# Nanobody Variants Against Ribonuclease VapC22

The target was ribonuclease VapC22: MQNINNGLVLDTHVLLWSLLQPEELSEQIKHKINLAQENSQLFLSSISLWEIAILNFKKRINIYKPIKDFLNSITNINGLSIKDISPEIAAESISLMDDFHGAPADRIIVATVKCLGATLLTRDQKILNWAKLGHIKSISI

The starting nanobody, numbered sequentially along its chain, was: QLQLVESGGGLVQAGGSMRLSCAASRNISFYEMGWHRQAPGKQRELVAKILGIFKSYADSVKGRFTISRDNTKNTVYLQMNSLKVEDTAVYYCAADDIVSTDEYWGQGTQVTVSS

In silico complex, binder last:
Amino acid sequence: MQNINNGLVLDTHVLLWSLLQPEELSEQIKHKINLAQENSQLFLSSISLWEIAILNFKKRINIYKPIKDFLNSITNINGLSIKDISPEIAAESISLMDDFHGAPADRIIVATVKCLGATLLTRDQKILNWAKLGHIKSISI
Amino acid sequence: QLQLVESGGGLVQAGGSMRLSCAASRNISFYEMGWHRQAPGKQRELVAKILGIFKSYADSVKGRFTISRDNTKNTVYLQMNSLKVEDTAVYYCAADDIVSTDEYWGQGTQVTVSS
Repeated sequence: MQNINNGLVLDTHVLLWSLLQPEELSEQIKHKINLAQENSQLFLSSISLWEIAILNFKKRINIYKPIKDFLNSITNINGLSIKDISPEIAAESISLMDDFHGAPADRIIVATVKCLGATLLTRDQKILNWAKLGHIKSISI
Repeated sequence: QLQLVESGGGLVQAGGSMRLSCAASRNISFYEMGWHRQAPGKQRELVAKILGIFKSYADSVKGRFTISRDNTKNTVYLQMNSLKVEDTAVYYCAADDIVSTDEYWGQGTQVTVSS
């Protein structure tokens, strides 16, 4: 089991599974998330809020209340910290080394992980493969 | 329509444990589920809630109570340990649909903690 001393960052889909489809997560992963939450070491990039809004706009998820109210529910989760795009995170997102080719949102999320020294939870195989080169810690879900 | 039925309440000695269950009439995967309690003459207060996998607790019960859910059984639980007389209340199960504005409440179950 990987060491998560500096906390966990959820990518956008892991957050959505945690909220809407918890059966997509193993009991081991749910436990890691809950432990990080209890210790106030669970993080989400603010760019993920924008990604959720886009997914709802494109009807990839179905939110029937105002999207702002849904997003506020996420920001009000106890023990989950929303990390804004600081100058450091923004600069890091364009300095990612090797073959990282991601959409702007992926770059911001990965840069957030790197600046926090945290561990990323994701199913994205391209990100996982890039992380294994030593750039960040990651856990496949 | 979502119907919620609480069970598991009763009389328990201080320091003891009790587990409440809330059975839902259908799938609760898209609901924020919660336990509230109301002591005689007091306002109803939130005890615990679970949104997806994310749990939170009132300060007065943190470390003693644990909320959990089993979506395959459409059931939410409240494990109550190290019970105190001040935990005496009617406990209500509530559901808020996280993708719409619907809200549902159970009828409540009495928990009495004796010294």

All structures and binding outcomes here were computed, and none was measured.

## CDR2 and CDR3 around target S18 to L20

The first mutant changed the binder's I to Y at position 53, in CDR2. The isoleucine lay against target S18, K30 and I33, with backbone hydrogen bonds to S18 and N34. This mutant was predicted to bind far worse, so the start remained the working design. No reliable bound arrangement emerged, perhaps because the ring was too bulky.

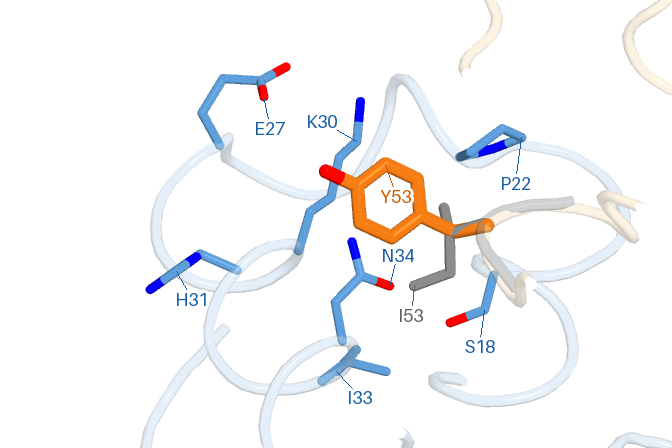
I to Y at position 53, with the old side chain gray, the new one orange, and target residues including S18, K30, I33 and N34 blue. Dashes in these pictures mark polar contacts in a single prediction; only those that persist from model to model count as bonds in the text.

Next came G to V at position 52 together with S to W at position 100. The glycine grazed target S18 and L19, and the serine grazed target Y64 and K65. The pair greatly underperformed in silico and was dropped. The complex could not be modelled convincingly, and either larger side chain might have caused crowding.

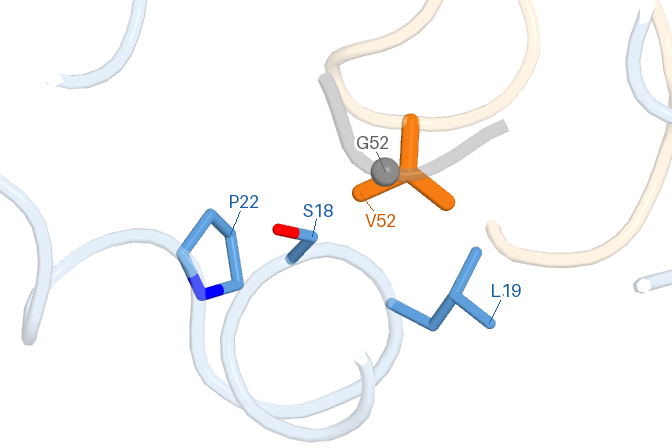
G to V at position 52, beside target S18, L19 and P22.

In CDR3, I to L at position 98 altered a residue resting on target L20. The replacement was predicted to be harmless, but was not kept. Leucine reached target L19, L20 and F70, and binder positions 97 and 98 gained backbone hydrogen bonds to target K65. Binder V99 lost its packing against target Y64, possibly offsetting those gains.

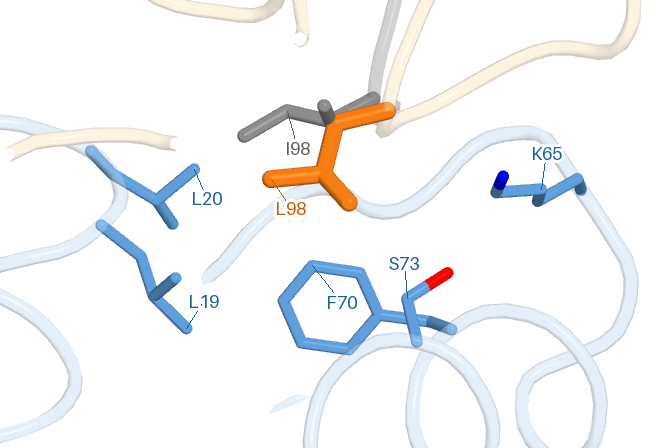
I to L at position 98, near target L19, L20, K65 and F70.

I to V at position 53 shortened the side chain that met target S18, K30 and I33. Predicted binding was about the same, and isoleucine stayed. Valine preserved the backbone hydrogen bonds and traded target I33 for P22, suggesting that a compact, branched hydrocarbon was enough.

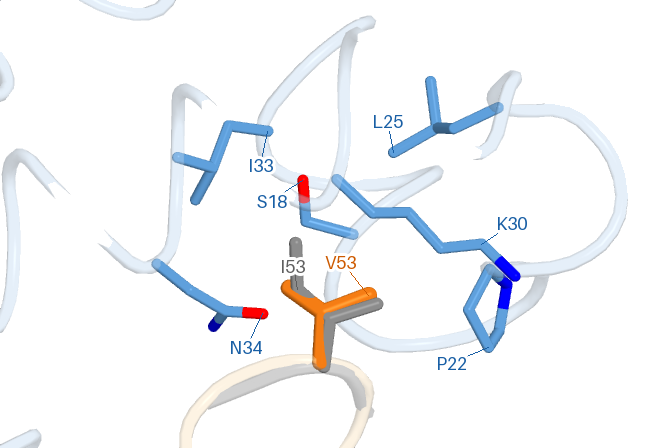
I to V at position 53, among target S18, P22, K30 and I33.

F to P at position 54 replaced a ring surrounded by target L15, S18, L19, I33, Q37, L42 and I77. This was predicted to be very harmful, leaving no trustworthy placement of the binder. Proline probably could not fill that largely hydrophobic pocket, and may also have bent the loop.

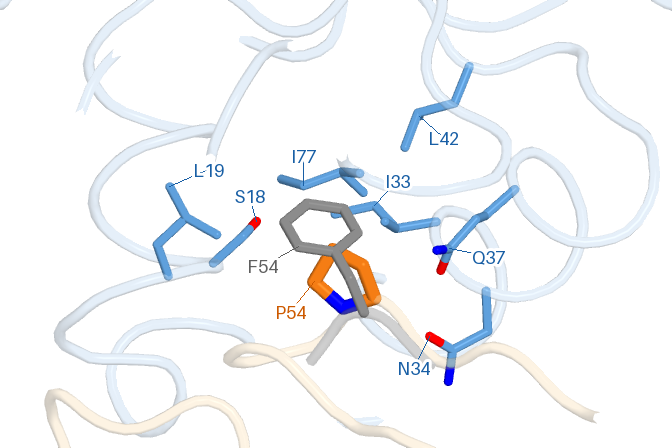
F to P at position 54, facing target L19, I33, L42 and I77.

Another mutant combined F to I at position 54, in that same pocket, with I to V at position 98, against target L20. It underperformed by a wide margin in silico and gave no dependable complex. Both side chains stayed hydrophobic but shrank, so lost packing at either site could have been responsible.

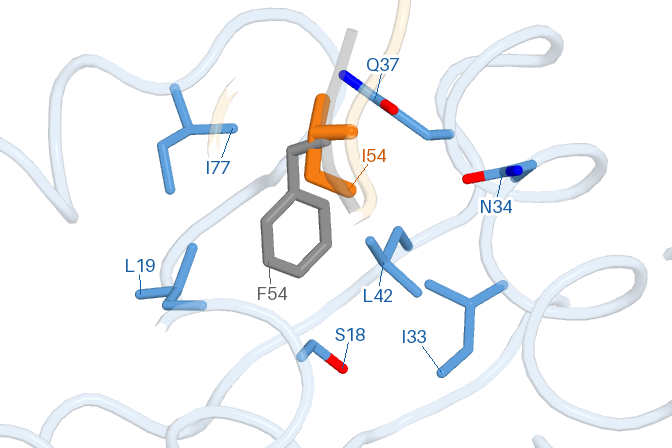
F to I at position 54, near target L19, I33, L42 and I77.

G to H at position 52 came alone, where glycine lightly brushed target S18 and L19. The mutant was predicted to bind much worse, and its bound position was uncertain. Glycine's sparse contacts may have concealed a need for its small size or backbone flexibility.

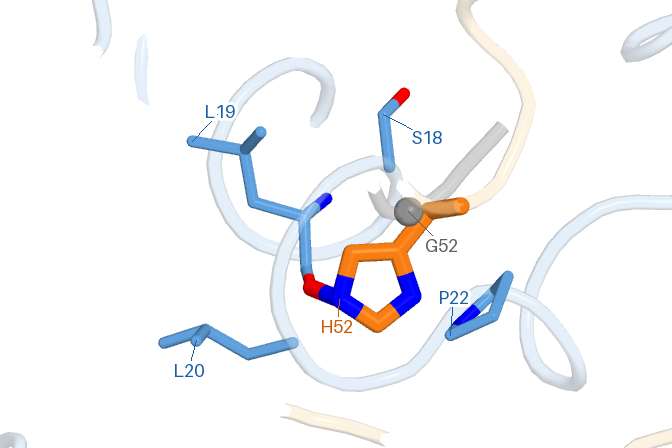
G to H at position 52, beside target S18, L19, L20 and P22.

## CDR2 along target K30 to Q37

Still on the starting sequence, K to Q at position 55 changed a residue with a backbone hydrogen bond to target Q37. It made little difference in silico and was not retained. Glutamine kept that bond, which presumably depended little on the side chain, while binder S100 gained a backbone hydrogen bond to target K65.

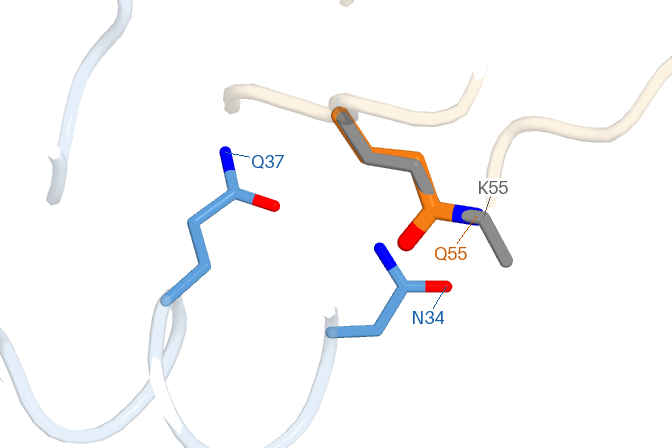
K to Q at position 55, next to target N34 and Q37.

I to H at position 53 arrived with I to Q at position 98. The former isoleucine touched target S18, K30 and I33, and the latter target L20. Together, the replacements were predicted to be harmful. Histidine retained that packing, added target P22, and hydrogen bonded to S18 and N34. Glutamine left target L20 for S73, and binder V99 lost its backbone pairing with target Y64. A polar residue may have unsettled CDR3, although neither replacement was tested alone.

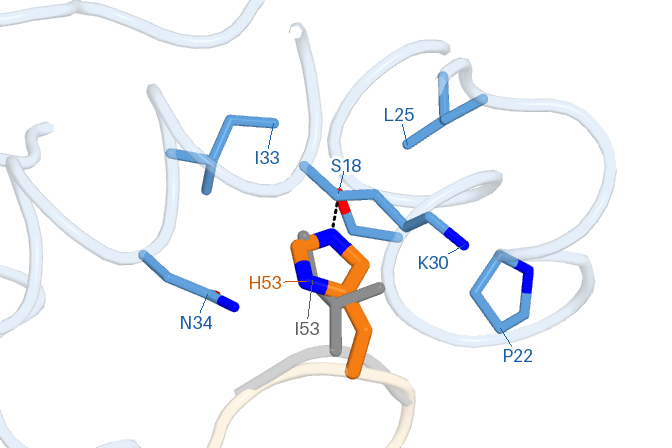
I to H at position 53, among target S18, P22, K30, I33 and N34.

F to Y at position 54 added a hydroxyl to the ring lying among target L15, L19, L42 and their neighbours. The mutant was predicted to bind about equally well, and phenylalanine stayed. Tyrosine lost target L15 but hydrogen bonded to S18, while binder I98 and S100 gained backbone hydrogen bonds to target K65. The aromatic ring apparently preserved the packing that mattered.

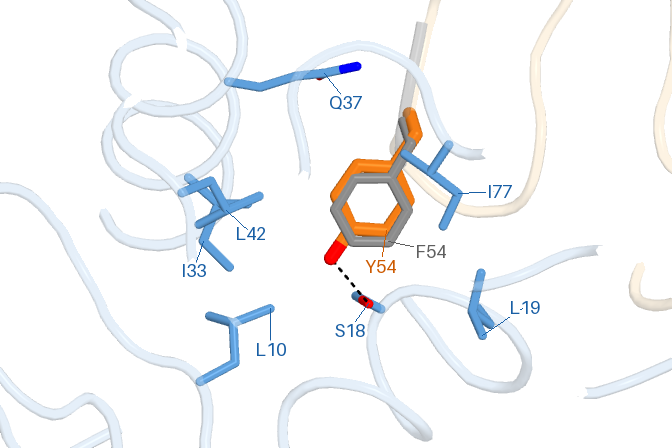
F to Y at position 54, surrounded by target S18, L19, I33, L42 and I77.

F to N at position 54 exchanged that same pocket-filling ring for an amide. Predicted binding was far worse, with no credible complex. A short polar side chain probably matched the target's leucines and isoleucines poorly.

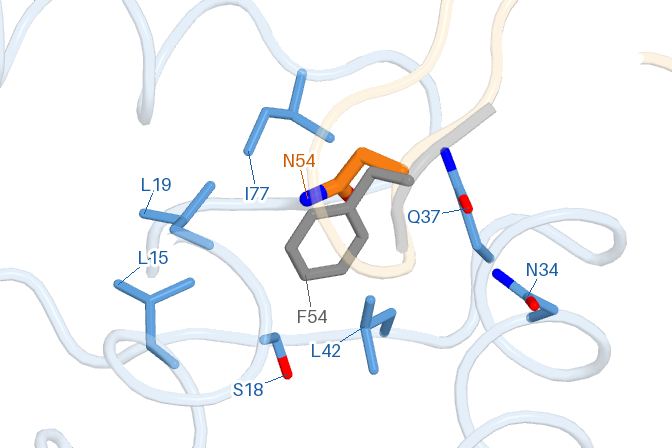
F to N at position 54, overlaid on the earlier design's pose, near target L15, L19, L42 and I77.

## Around target I77, K65 and L19

L to M at position 51 changed a CDR2 residue touching target L19 and I77. This mutant outperformed the start in silico and became the working design. Methionine held those contacts and reached target S73, while binder I98 gained packing against target F70 and a backbone hydrogen bond to K65. The longer, flexible side chain may have helped both loops settle.

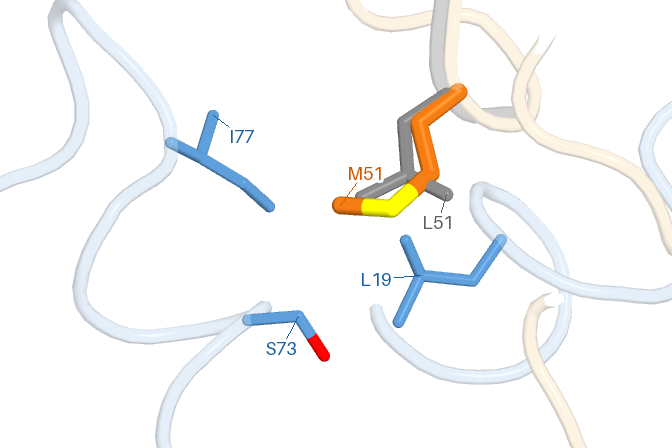
L to M at position 51, beside target L19, S73 and I77.

On that background came D to S at position 97, where aspartate only skimmed target K65. The replacement was predicted to be helpful and was carried forward with M51. Serine's contact with that lysine was just as marginal, so the contacts did not explain the gain.

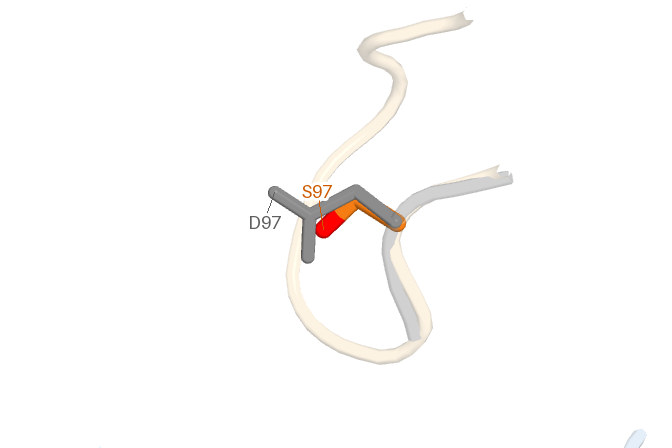
D to S at position 97, with no target residue close enough to draw.

G to A at position 52 was then paired with I to T at position 98. Glycine had grazed target S18 and L19, while isoleucine lay against target L20 and F70, with a backbone hydrogen bond to K65. The mutant was predicted to bind far worse than the working design. Alanine pressed against target L19, and threonine lost L20. Binder I53 lost its backbone pairing with target S18 and its contact with P22, and binder V99 lost target I63, although binder F54 picked up target I33. Crowding in CDR2, reduced hydrophobic contact in CDR3, or both could have accounted for this.

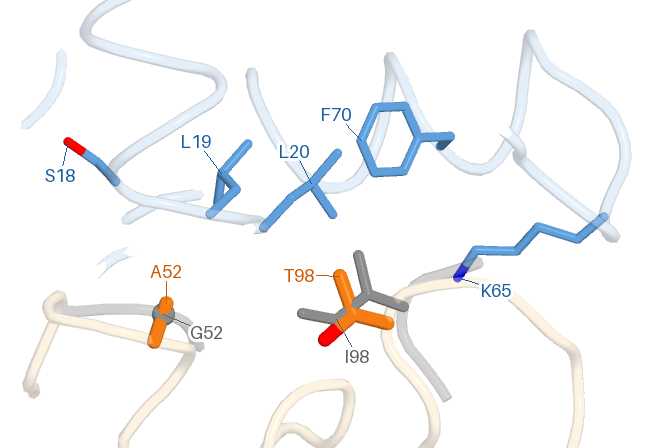
I to T at position 98 and G to A at position 52, near target S18, L19, L20, K65 and F70.

T to W at position 101 enlarged a residue that scarcely met target K65. It was predicted to be harmless, and threonine stayed. Tryptophan lay against target K65 and P66, and binder S97 gained a backbone hydrogen bond to that lysine. Extra contact here apparently added little.

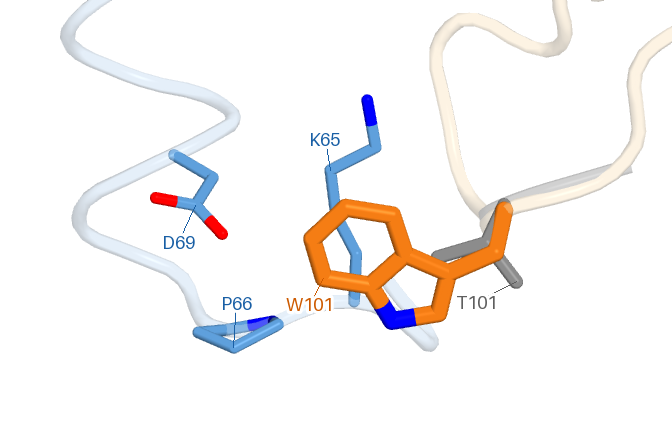
T to W at position 101, alongside target K65, P66 and D69.

F to S at position 54 removed the ring, which in this working design contacted target L15, S18, L19, Q37, L42 and I77. The mutant underperformed severely in silico and could not be placed reliably. Like asparagine, serine was probably too small and polar for the pocket.

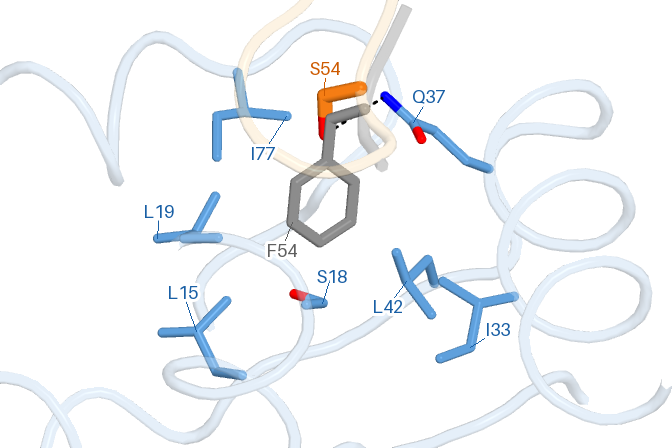
F to S at position 54, facing target L15, L19, L42 and I77.

## CDR1 beside target L20 to E23

S to V at position 29 came with F to N at position 30. The serine had faint contact with target L19, L20 and E23, and the phenylalanine rested on L20. The pair was predicted to bind better, and both replacements joined the working design. Valine packed against target P22, which binder I53 released, while asparagine only brushed target L20. The new hydrophobic contact may have helped, but the two contributions could not be separated.

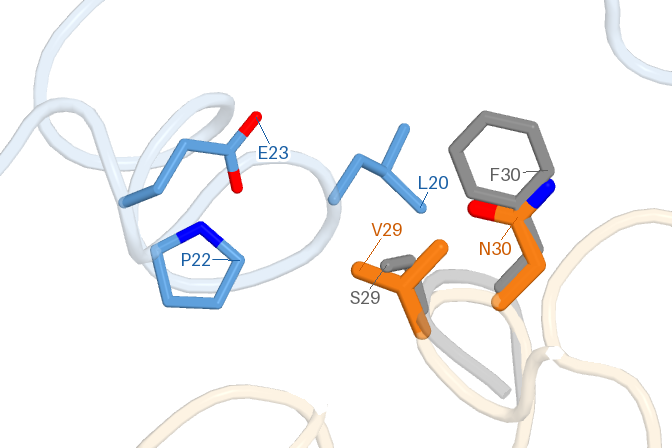
S to V at position 29 and F to N at position 30, near target L20, P22 and E23.

## The whole interface

The best design overall carried V29, N30, M51 and S97. Its modelled interface was confident, and it was predicted to bind far better than the start.

Its sequence was: QLQLVESGGGLVQAGGSMRLSCAASRNIVNYEMGWHRQAPGKQRELVAKIMGIFKSYADSVKGRFTISRDNTKNTVYLQMNSLKVEDTAVYYCAADSIVSTDEYWGQGTQVTVSS

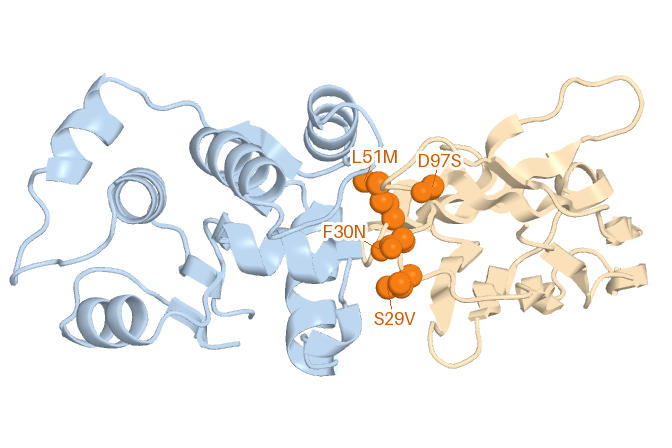
The final complex, with the target pale blue, the binder pale orange, and side chains differing from the start as orange spheres.

The predictions favored a binder anchored by CDR2, with an aromatic F or Y at position 54 in the target's hydrophobic pocket, glycine at 52, a compact I or V at 53, and methionine at 51. Position 55 accepted K or Q with its backbone hydrogen bond intact. In CDR3, they favored serine at 97 and I or L at 98 against target L20, while binder V99, never varied, paired with the backbone of target Y64 and K65. In CDR1, V29 and N30 were favored as a pair.

The clearest things to avoid, by these predictions, were proline or small polar residues at binder position 54, tyrosine at 53, and histidine at 52. Other side chains at 52 and polar ones at 98 also looked unfavorable, though only in combined mutants.